Q: How does a helical minibinder hold on to a site made mostly of loops, where exposed hydrophobic side chains lie among acidic ones? The target is anaerobic ribonucleoside-triphosphate reductase-activating protein.

Target sequence: MGSVLRLAGVAEDSIVDGPGLRLAIFVQGCPHNCPGCHNPETHDSSGGYDFSVEDIIQKLQKNPLLDGITLSGGEPLCQPVPLVQLALSAQKMGKNVWLYTGFTWEQVLQMREKDDAVRALLDQVDVLVDGPFIQSQRSLELHFRGSSNQHLIDVQKSLEADIDHPILWE

Starting binder: SLEQELRFEREQIRKYADYLRLQAREIVEAIENGEDPEYVREMIREFEKNVAIFRRKLERYPQLLEEYLRQ

Folding the sequences together gives this model.
């Protein structure tokens, strides 16, 4: 009866999708079609499976060792409504929220102005990893990003200070 | 499907292996650069923790495969 999310998969104890130990949620559906994408199976919007947001919240509650959740996939900003609920719950539990998107920060700000669910979701995101994966800029030496064009953005500081010049997370 | 779960898990295993290779290389570089011994010890402790997580993930894959094959 509650909110559902179309998923490609869940990594219950990820060490590669943000700092510490993460519950990593890989949504299904992605409009970006990046060559060399690490999650190509997530691109088809008709694939994946429906999964209860409440059941994801229970996974987070059940494992106190998790430092946070990571919203990835696919393109999480294509399913903002159910993710708002998940992000709010994580913040209430004191767990940080990371979000990976193929959109650039500028594109995300435009979506935020036009979509109340995207706005609500970003209000609950601590770090946004923006930008498409660009294979010619690929580096295995990058922590928590696949190519050097992507940025780790402190969302709350950026929204509060100067949204046109995002503040990088360090 | 269980087949889809197996493919997802194999990709996760590959990602974790790649990250551990990066951590090992960073430790070697820290040693070669003469970094502070306490900093190197912290890197080793984090690496050990992450290896333990990876080992558990590896142990689960045969179990998932057995479930698939019983289907």
């Amino acid at each position: 009866m509650g909110s559902v999310l179309r998923l490609a998969g869940v990594a219950e104890d990820s060490i590669v999708d943000g700092p510490g130990l993460r519950l990593a949620i890989f949504v299904q559906g992605c409009p970006h079609n990046c060559p060399g994408c690490h999650n190509p199976e997530t691109h088809d919007s008709s694939g994946g499976y429906d999964f209860s947001v409440e059941d994801i919240i229970q996974k987070l509650q059940k494992n106190p060792l998790l430092d946070g959740i990571t919203l990835s996939g696919g393109e999480p900003l294509c399913q903002p409504v159910p993710l708002v609920q998940l992000a709010l719950s994580a913040q209430k539990m004191g767990k940080n929220v990371w979000l990976y998107t193929g959109f650039t920060w500028e594109q995300v700000l435009q979506m935020r102005e036009k979509d109340d669910a995207v706005r609500a979701l970003l209000d609950q995101v601590d770090v946004l990893v923006d930008g498409p994966f660009i294979q010619s800029q690929r580096s295995l030496e990058l922590h928590f990003r696949g190519s050097s064009n992507q940025h780790l953005i402190d969302v709350q500081k950026s929204l509060e200070a100067d949204i046109d010049h995002p503040i990088l997370w360090e | 499907s269980l087949e889809q779960e197996l493919r997802f898990e194999r990709e996760q295993i590959r990602k974790y292996a790649d990250y551990l290779r990066l951590q090992a290389r960073e430790i070697v570089e820290a040693i070669e650069n003469g970094e502070d011994p306490e900093y190197v010890r912290e890197m080793i402790r984090e690496f050990e923790k992450n290896v333990a997580i990876f080992r558990r993930k590896l142990e689960r894959y045969p179990q998932l495969l057995e479930e698939y094959l019983r289907q």

A: It has to cover the greasy groups while leaving the carboxylates either water or a polar partner. All structures and effects here are computed, not measured, with each effect drawn from a comparison of predicted interfaces.

On the binder's first helix, F8 lies against target strand residues G9, V10 and F26, while K15, Y16 and Y19 meet the target loop running from D13 to D17. Binder L22, R25 and E26 reach another target loop around E141 and H143. From the second helix, N50 rests on target I15. Each variant is compared with its parent, the best design so far.

Q: What comes of I53V with L58I, both on the second helix?

A: The variant scores above the starting design and becomes the parent. Binder I53 only grazes target D13, I15 and L21, whereas the shorter valine settles against them. Binder Y19 gains a hydrogen bond to target H143 and contact with F144, although binder K15 loses its salt bridge to target D17. Position 58 has no lasting contact either way, so a better fit at 53 is the likelier cause, but the mutations are not separated.

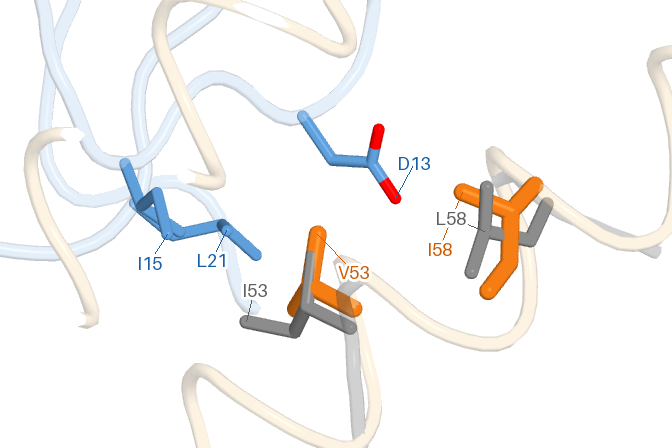
I53V and L58I are shown with target D13, I15 and L21, with old side chains gray, new ones orange and target residues blue. Throughout, dashed lines are the polar contacts of just the one model drawn; a bond that most other predictions lack is treated as absent in the text.

Q: What about Y16K, on the first helix?

A: It ranks far lower than the parent. The tyrosine hydrogen-bonds to the backbone of target D13 and lies along S14, I15 and V16. With lysine, the binder cannot be placed reliably, which suggests that this parent depends on the ring's hold on the loop.

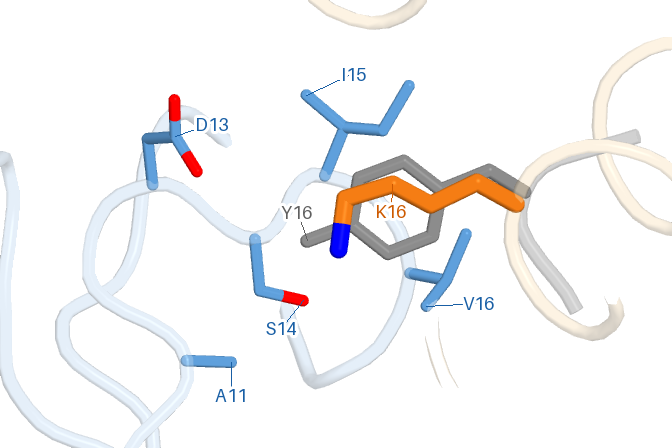
Y16K is shown beside target D13, S14, I15 and V16.

Q: And Q12Y together with R25E?

A: That pair is predicted to weaken binding greatly. Binder Q12 only brushes target A11, D17 and F26, while R25 forms a salt bridge with target E141. No dependable complex emerges, so the reasons are inferred: glutamate would face a like charge, and tyrosine may be too large for position 12.

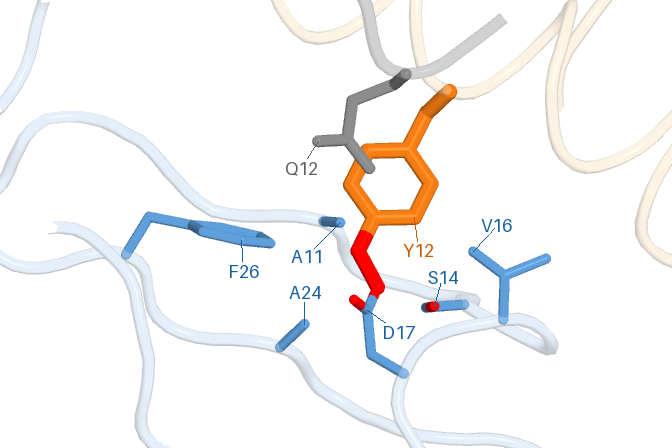
Q12Y is shown near target A11, D17 and F26.

Q: How does F8Y fare?

A: It is computed to be highly unfavorable. The parent's phenylalanine sits against target G9, V10 and F26, and adding just a hydroxyl leaves the binding arrangement uncertain. That patch may have neither room nor a hydrogen-bond partner for a polar tip.

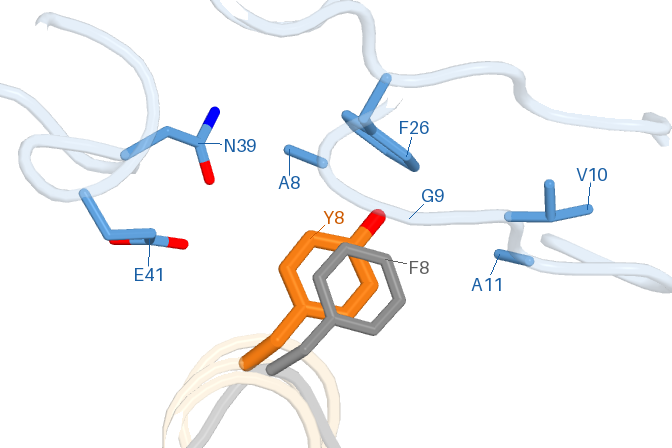
F8Y is shown against target G9, V10 and F26.

Q: What does K15R do?

A: It is predicted to strengthen binding, and it is carried forward. In the parent, the lysine hydrogen-bonds to target N39. Arginine instead lies on target V16 and forms a salt bridge with D17, and elsewhere binder R7 pairs with target E41. Its length and broad guanidinium group plausibly let it cover the valine and reach the carboxylate at once.

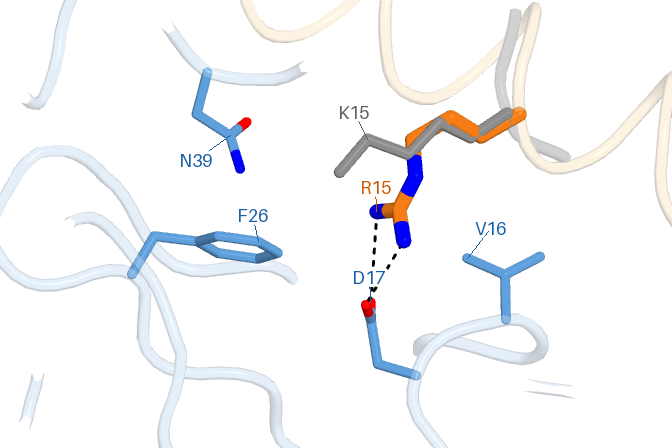
K15R is shown with target V16, D17 and N39.

Q: Suppose Q12N, R15Y and Y16W come together?

A: This variant scores far below the parent and has no trustworthy placement. Binder Q12 makes only slight contact, but replacing R15 removes the charge that pairs with target D17. Tryptophan at 16 also may not reproduce tyrosine's hydrogen bond to the target D13 backbone. The blame cannot be divided among them.

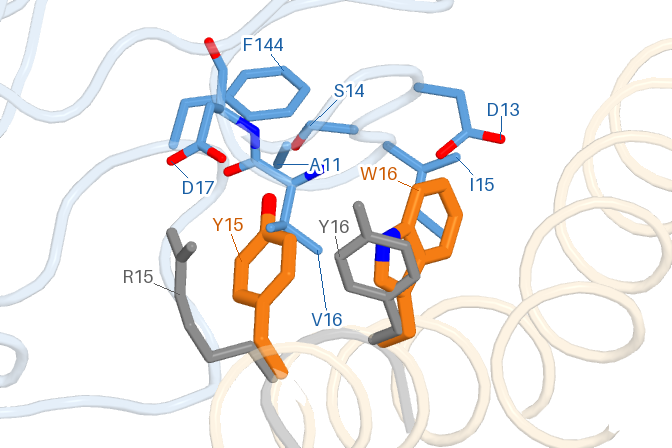
Y16W and R15Y, laid onto the earlier design's pose, are shown with target D13, I15, V16 and D17.

Q: What happens with F8L and R15K?

A: The combination is predicted to be deleterious. Leucine keeps contact with target G9 and F26 but loses V10. Lysine touches target V16 and H38 without arginine's bridge to D17, and binder R7 loses its pairing with target E41. New contacts from binder Q4 to target Q28 and from binder Q12 to target F26 evidently do not compensate.

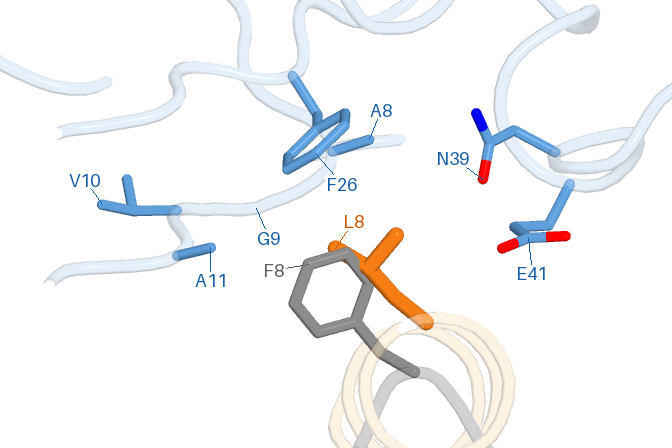
F8L is shown against target G9, V10 and F26.

Q: And R60D, on the second helix?

A: It is predicted to be neutral, so the parent stays. The arginine only skims target D13, and aspartate makes no persistent contact. Even a charge reversal seems to matter little at this rim position in this parent.

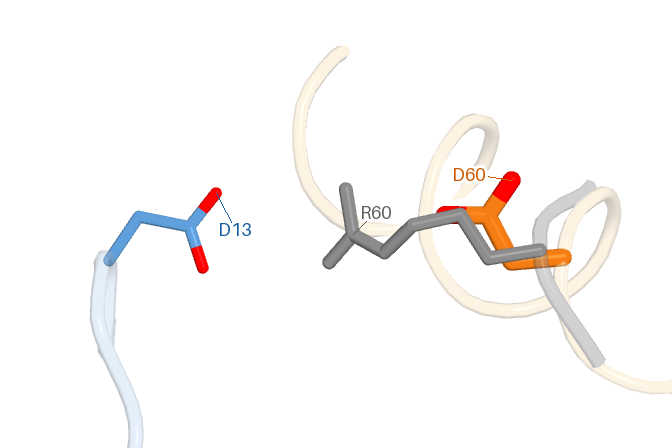
R60D is shown near target D13.

Q: How do Y16T, R25N and N50I compare with the parent?

A: Together they rank far lower, with no reliable bound structure. In the parent, these positions hold the target's D13 to V16 stretch, pair with target E141 and touch target I15, respectively. Threonine is much shorter than tyrosine and asparagine is uncharged, so the binder may lose its grip on both loops. The part played by N50I is unknown.

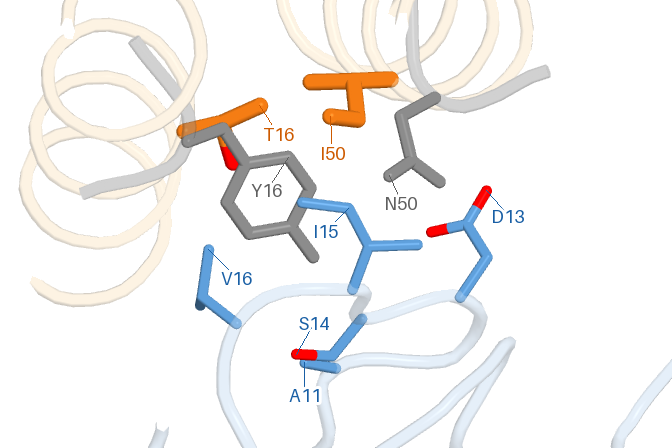
Y16T and N50I are shown around target D13, I15 and V16.

Q: What about E26P with V53T?

A: The result is computed to be very unfavorable, and the binder's position is unresolved. Binder E26 hydrogen-bonds to target H143; proline would remove that bond and could distort the helix. Threonine resembles valine in shape, but would bring a hydroxyl toward hydrophobic target I15 and L21. Either could be responsible.

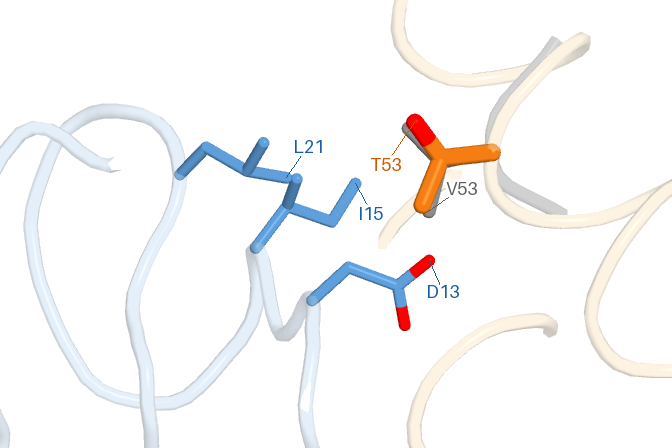
V53T is shown with target D13, I15 and L21.

Q: And E11R with V53R?

A: This variant scores below the parent. Binder position 11 goes from grazing target H38 to forming a salt bridge with E41. However, R53 keeps only target L21, losing D13 and I15, while binder Y16 loses target V16 and binder Y19 loses target F144. A long, charged side chain at 53 probably disturbs more than the new bridge repays.

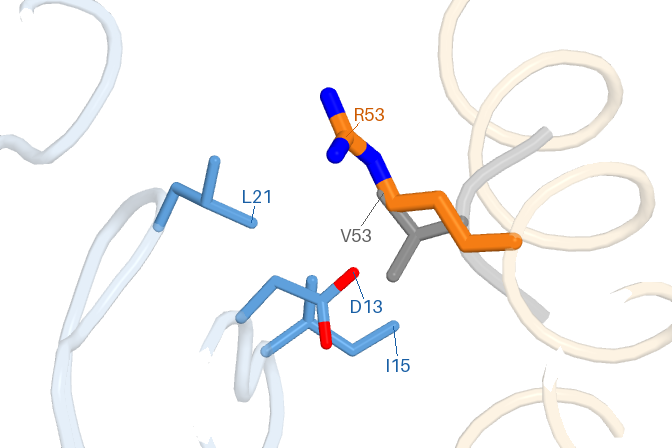
V53R is shown with target D13, I15 and L21.

Q: What is the effect of E11R, R15G and E26D?

A: They are predicted to be strongly deleterious, leaving no credible complex to inspect. Glycine gives up the arginine's contacts with target V16 and D17 and tends to destabilize helices. Aspartate may be too short to keep the bond from binder position 26 to target H143. Little can be learned about E11R in this company.

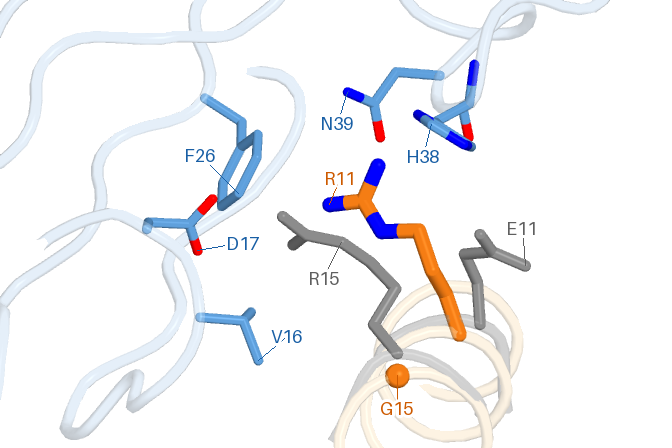
E11R and R15G, laid onto the earlier design's pose, are shown with target V16, D17, H38 and N39.

Q: How does Y16K fare alongside R60E?

A: The pair ranks lower than the parent. Binder K16 forms a salt bridge with target D13 and touches I15, but lacks the tyrosine's backbone hydrogen bond and its contacts with S14 and V16. Binder E60 has no stable contact, K57 also pairs with target D13, and R7 loses target E41. Here the new charge pairs apparently fall short of what is given up.

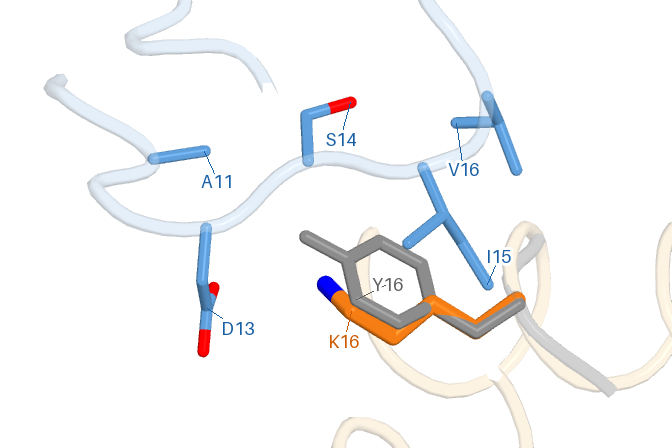
Y16K is shown next to target D13, I15 and V16.

Q: What about N50L and R56Y, on the second helix?

A: Binding is predicted to weaken sharply, and no clear docking arrangement remains. In the parent, binder N50 rests on target I15 and R56 just reaches target D13. Leucine would seem a reasonable neighbor for isoleucine, so these contacts do not explain so large a loss.

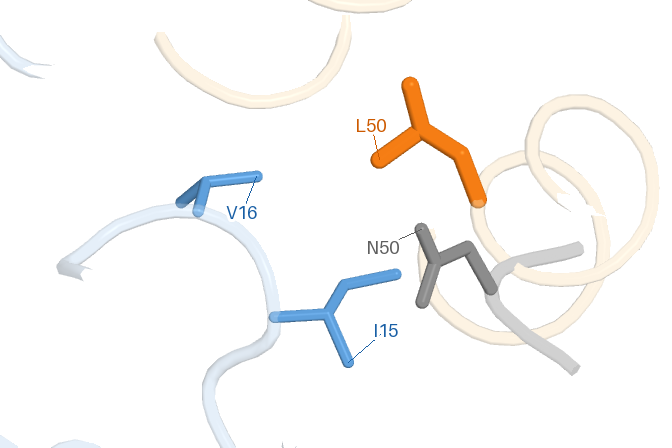
N50L is shown beside target I15 and V16.

Q: And D18E, R25L and V53F?

A: The variant scores far below the parent, with its placement in doubt. Binder D18 touches target L140, and glutamate is a modest change there. Leucine at 25 cannot pair with target E141, and phenylalanine may overfill the valine's space by target I15 and L21. These are plausible causes, though neither is isolated.

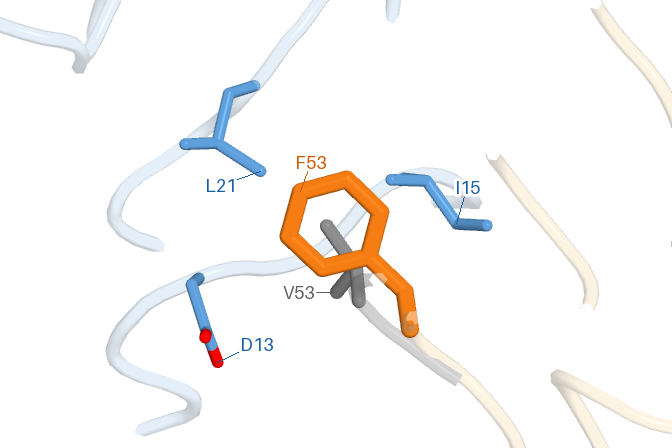
V53F is shown with target D13, I15 and L21.

Q: What comes of Y16K with K49R and K57S?

A: This set is computed to be favorable, and all three mutations enter the parent. Binder K16 again trades the tyrosine's contacts for a salt bridge to target D13 and contact with I15. Position 49 has no steady partner before or after, while S57 now grazes target D13. Binder F8 gains target A11, and R7 loses target E41.

Both earlier Y16K variants keep K57, so removing that lysine may leave target D13 to K16 without a competing charge. Those variants also differ at 49 and at either 15 or 60, so the firm lesson is only that the outcome with K16 depends on the surrounding sequence.

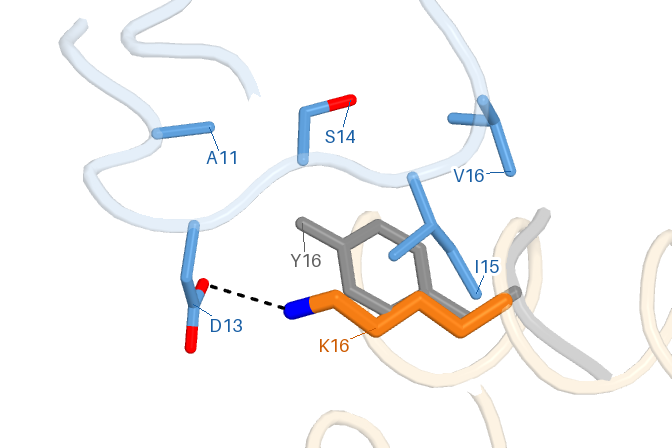
Y16K is shown alongside target D13, I15 and V16.

Q: What do E11K and R21A do, on the first helix?

A: They are predicted to be beneficial, and both are kept. Binder E11 has no lasting contact in this parent, whereas lysine hydrogen-bonds to the target H38 backbone and to N39, and forms a salt bridge with E41. An ammonium group suits that cluster of oxygen atoms. Binder position 21 makes no regular contact either way, making K11 the likelier contributor, though it is not tested alone.

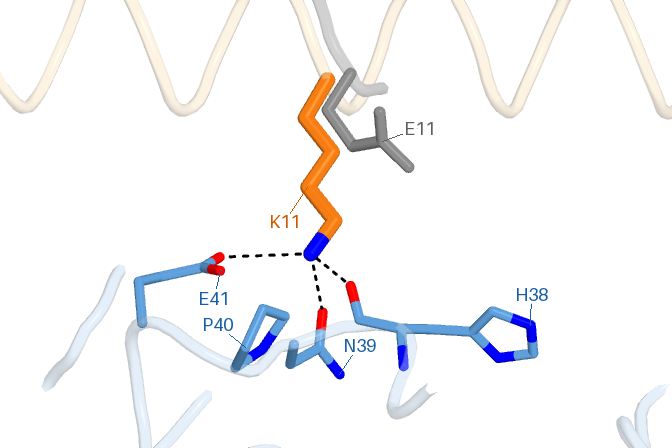
E11K is shown with target H38, N39 and E41.

Q: And Q4R, R14D and E29R?

A: The variant ranks higher and becomes the parent. None of the old side chains holds the target steadily. Afterward, binder R4 brushes target G48, R29 brushes target E141, and D14 remains without a partner. Replacing an acid with a base near target E141 may help electrostatically, but such faint contacts do not establish a cause.

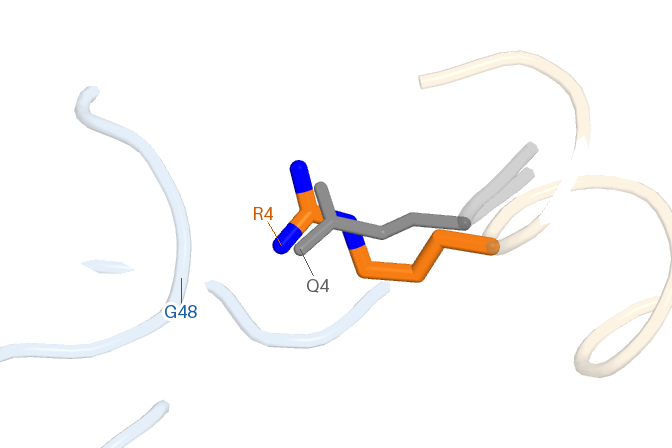
Q4R is shown near target G48.

Q: Which design is best overall?

A: That last parent, which ranks far higher than the start and has a confidently predicted interface. It carries Q4R, E11K, R14D, K15R, Y16K, R21A, E29R, K49R, I53V, K57S and L58I.

Final binder: SLERELRFERKQIDRKADYLALQAREIVRAIENGEDPEYVREMIREFERNVAVFRRSIERYPQLLEEYLRQ

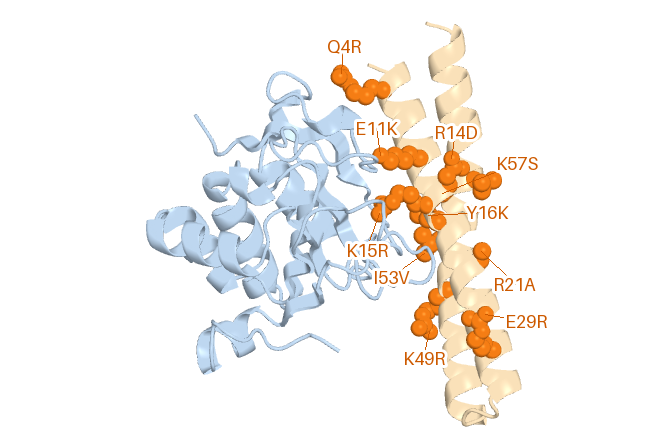
The whole final complex is shown with the target pale blue, the binder pale orange and side chains that differ from the start as orange spheres.

Q: What does this target want from a binder?

A: The predictions favor closely fitted hydrophobic contacts bordered by positive charges. Binder F8 covers the target strands at G9, V10, A11 and F26. Binder Y19 spans target I15, V16, H143 and F144, and a compact valine at 53 fits against target I15 and L21. Binder L22 and E26 meet target H143, and N50 touches target I15, although their individual importance is untested.

Around these, basic binder side chains meet the target's acids: K11 with E41, R15 with D17, K16 with D13 and R25 with E141. Lysine at 16 is favored only in the variant that also brings R49 and S57; in the other comparisons, designs with tyrosine rank higher. Binder R60 also pairs with target D13 in the final model, though reversing its charge is neutral in an earlier parent.

The predictions argue most directly against a hydroxyl on the ring at 8. On the weaker evidence of combined mutations, they also disfavor bulky or polar residues at 53, replacing the arginines at 15 and 25, and proline or a shorter acid at 26.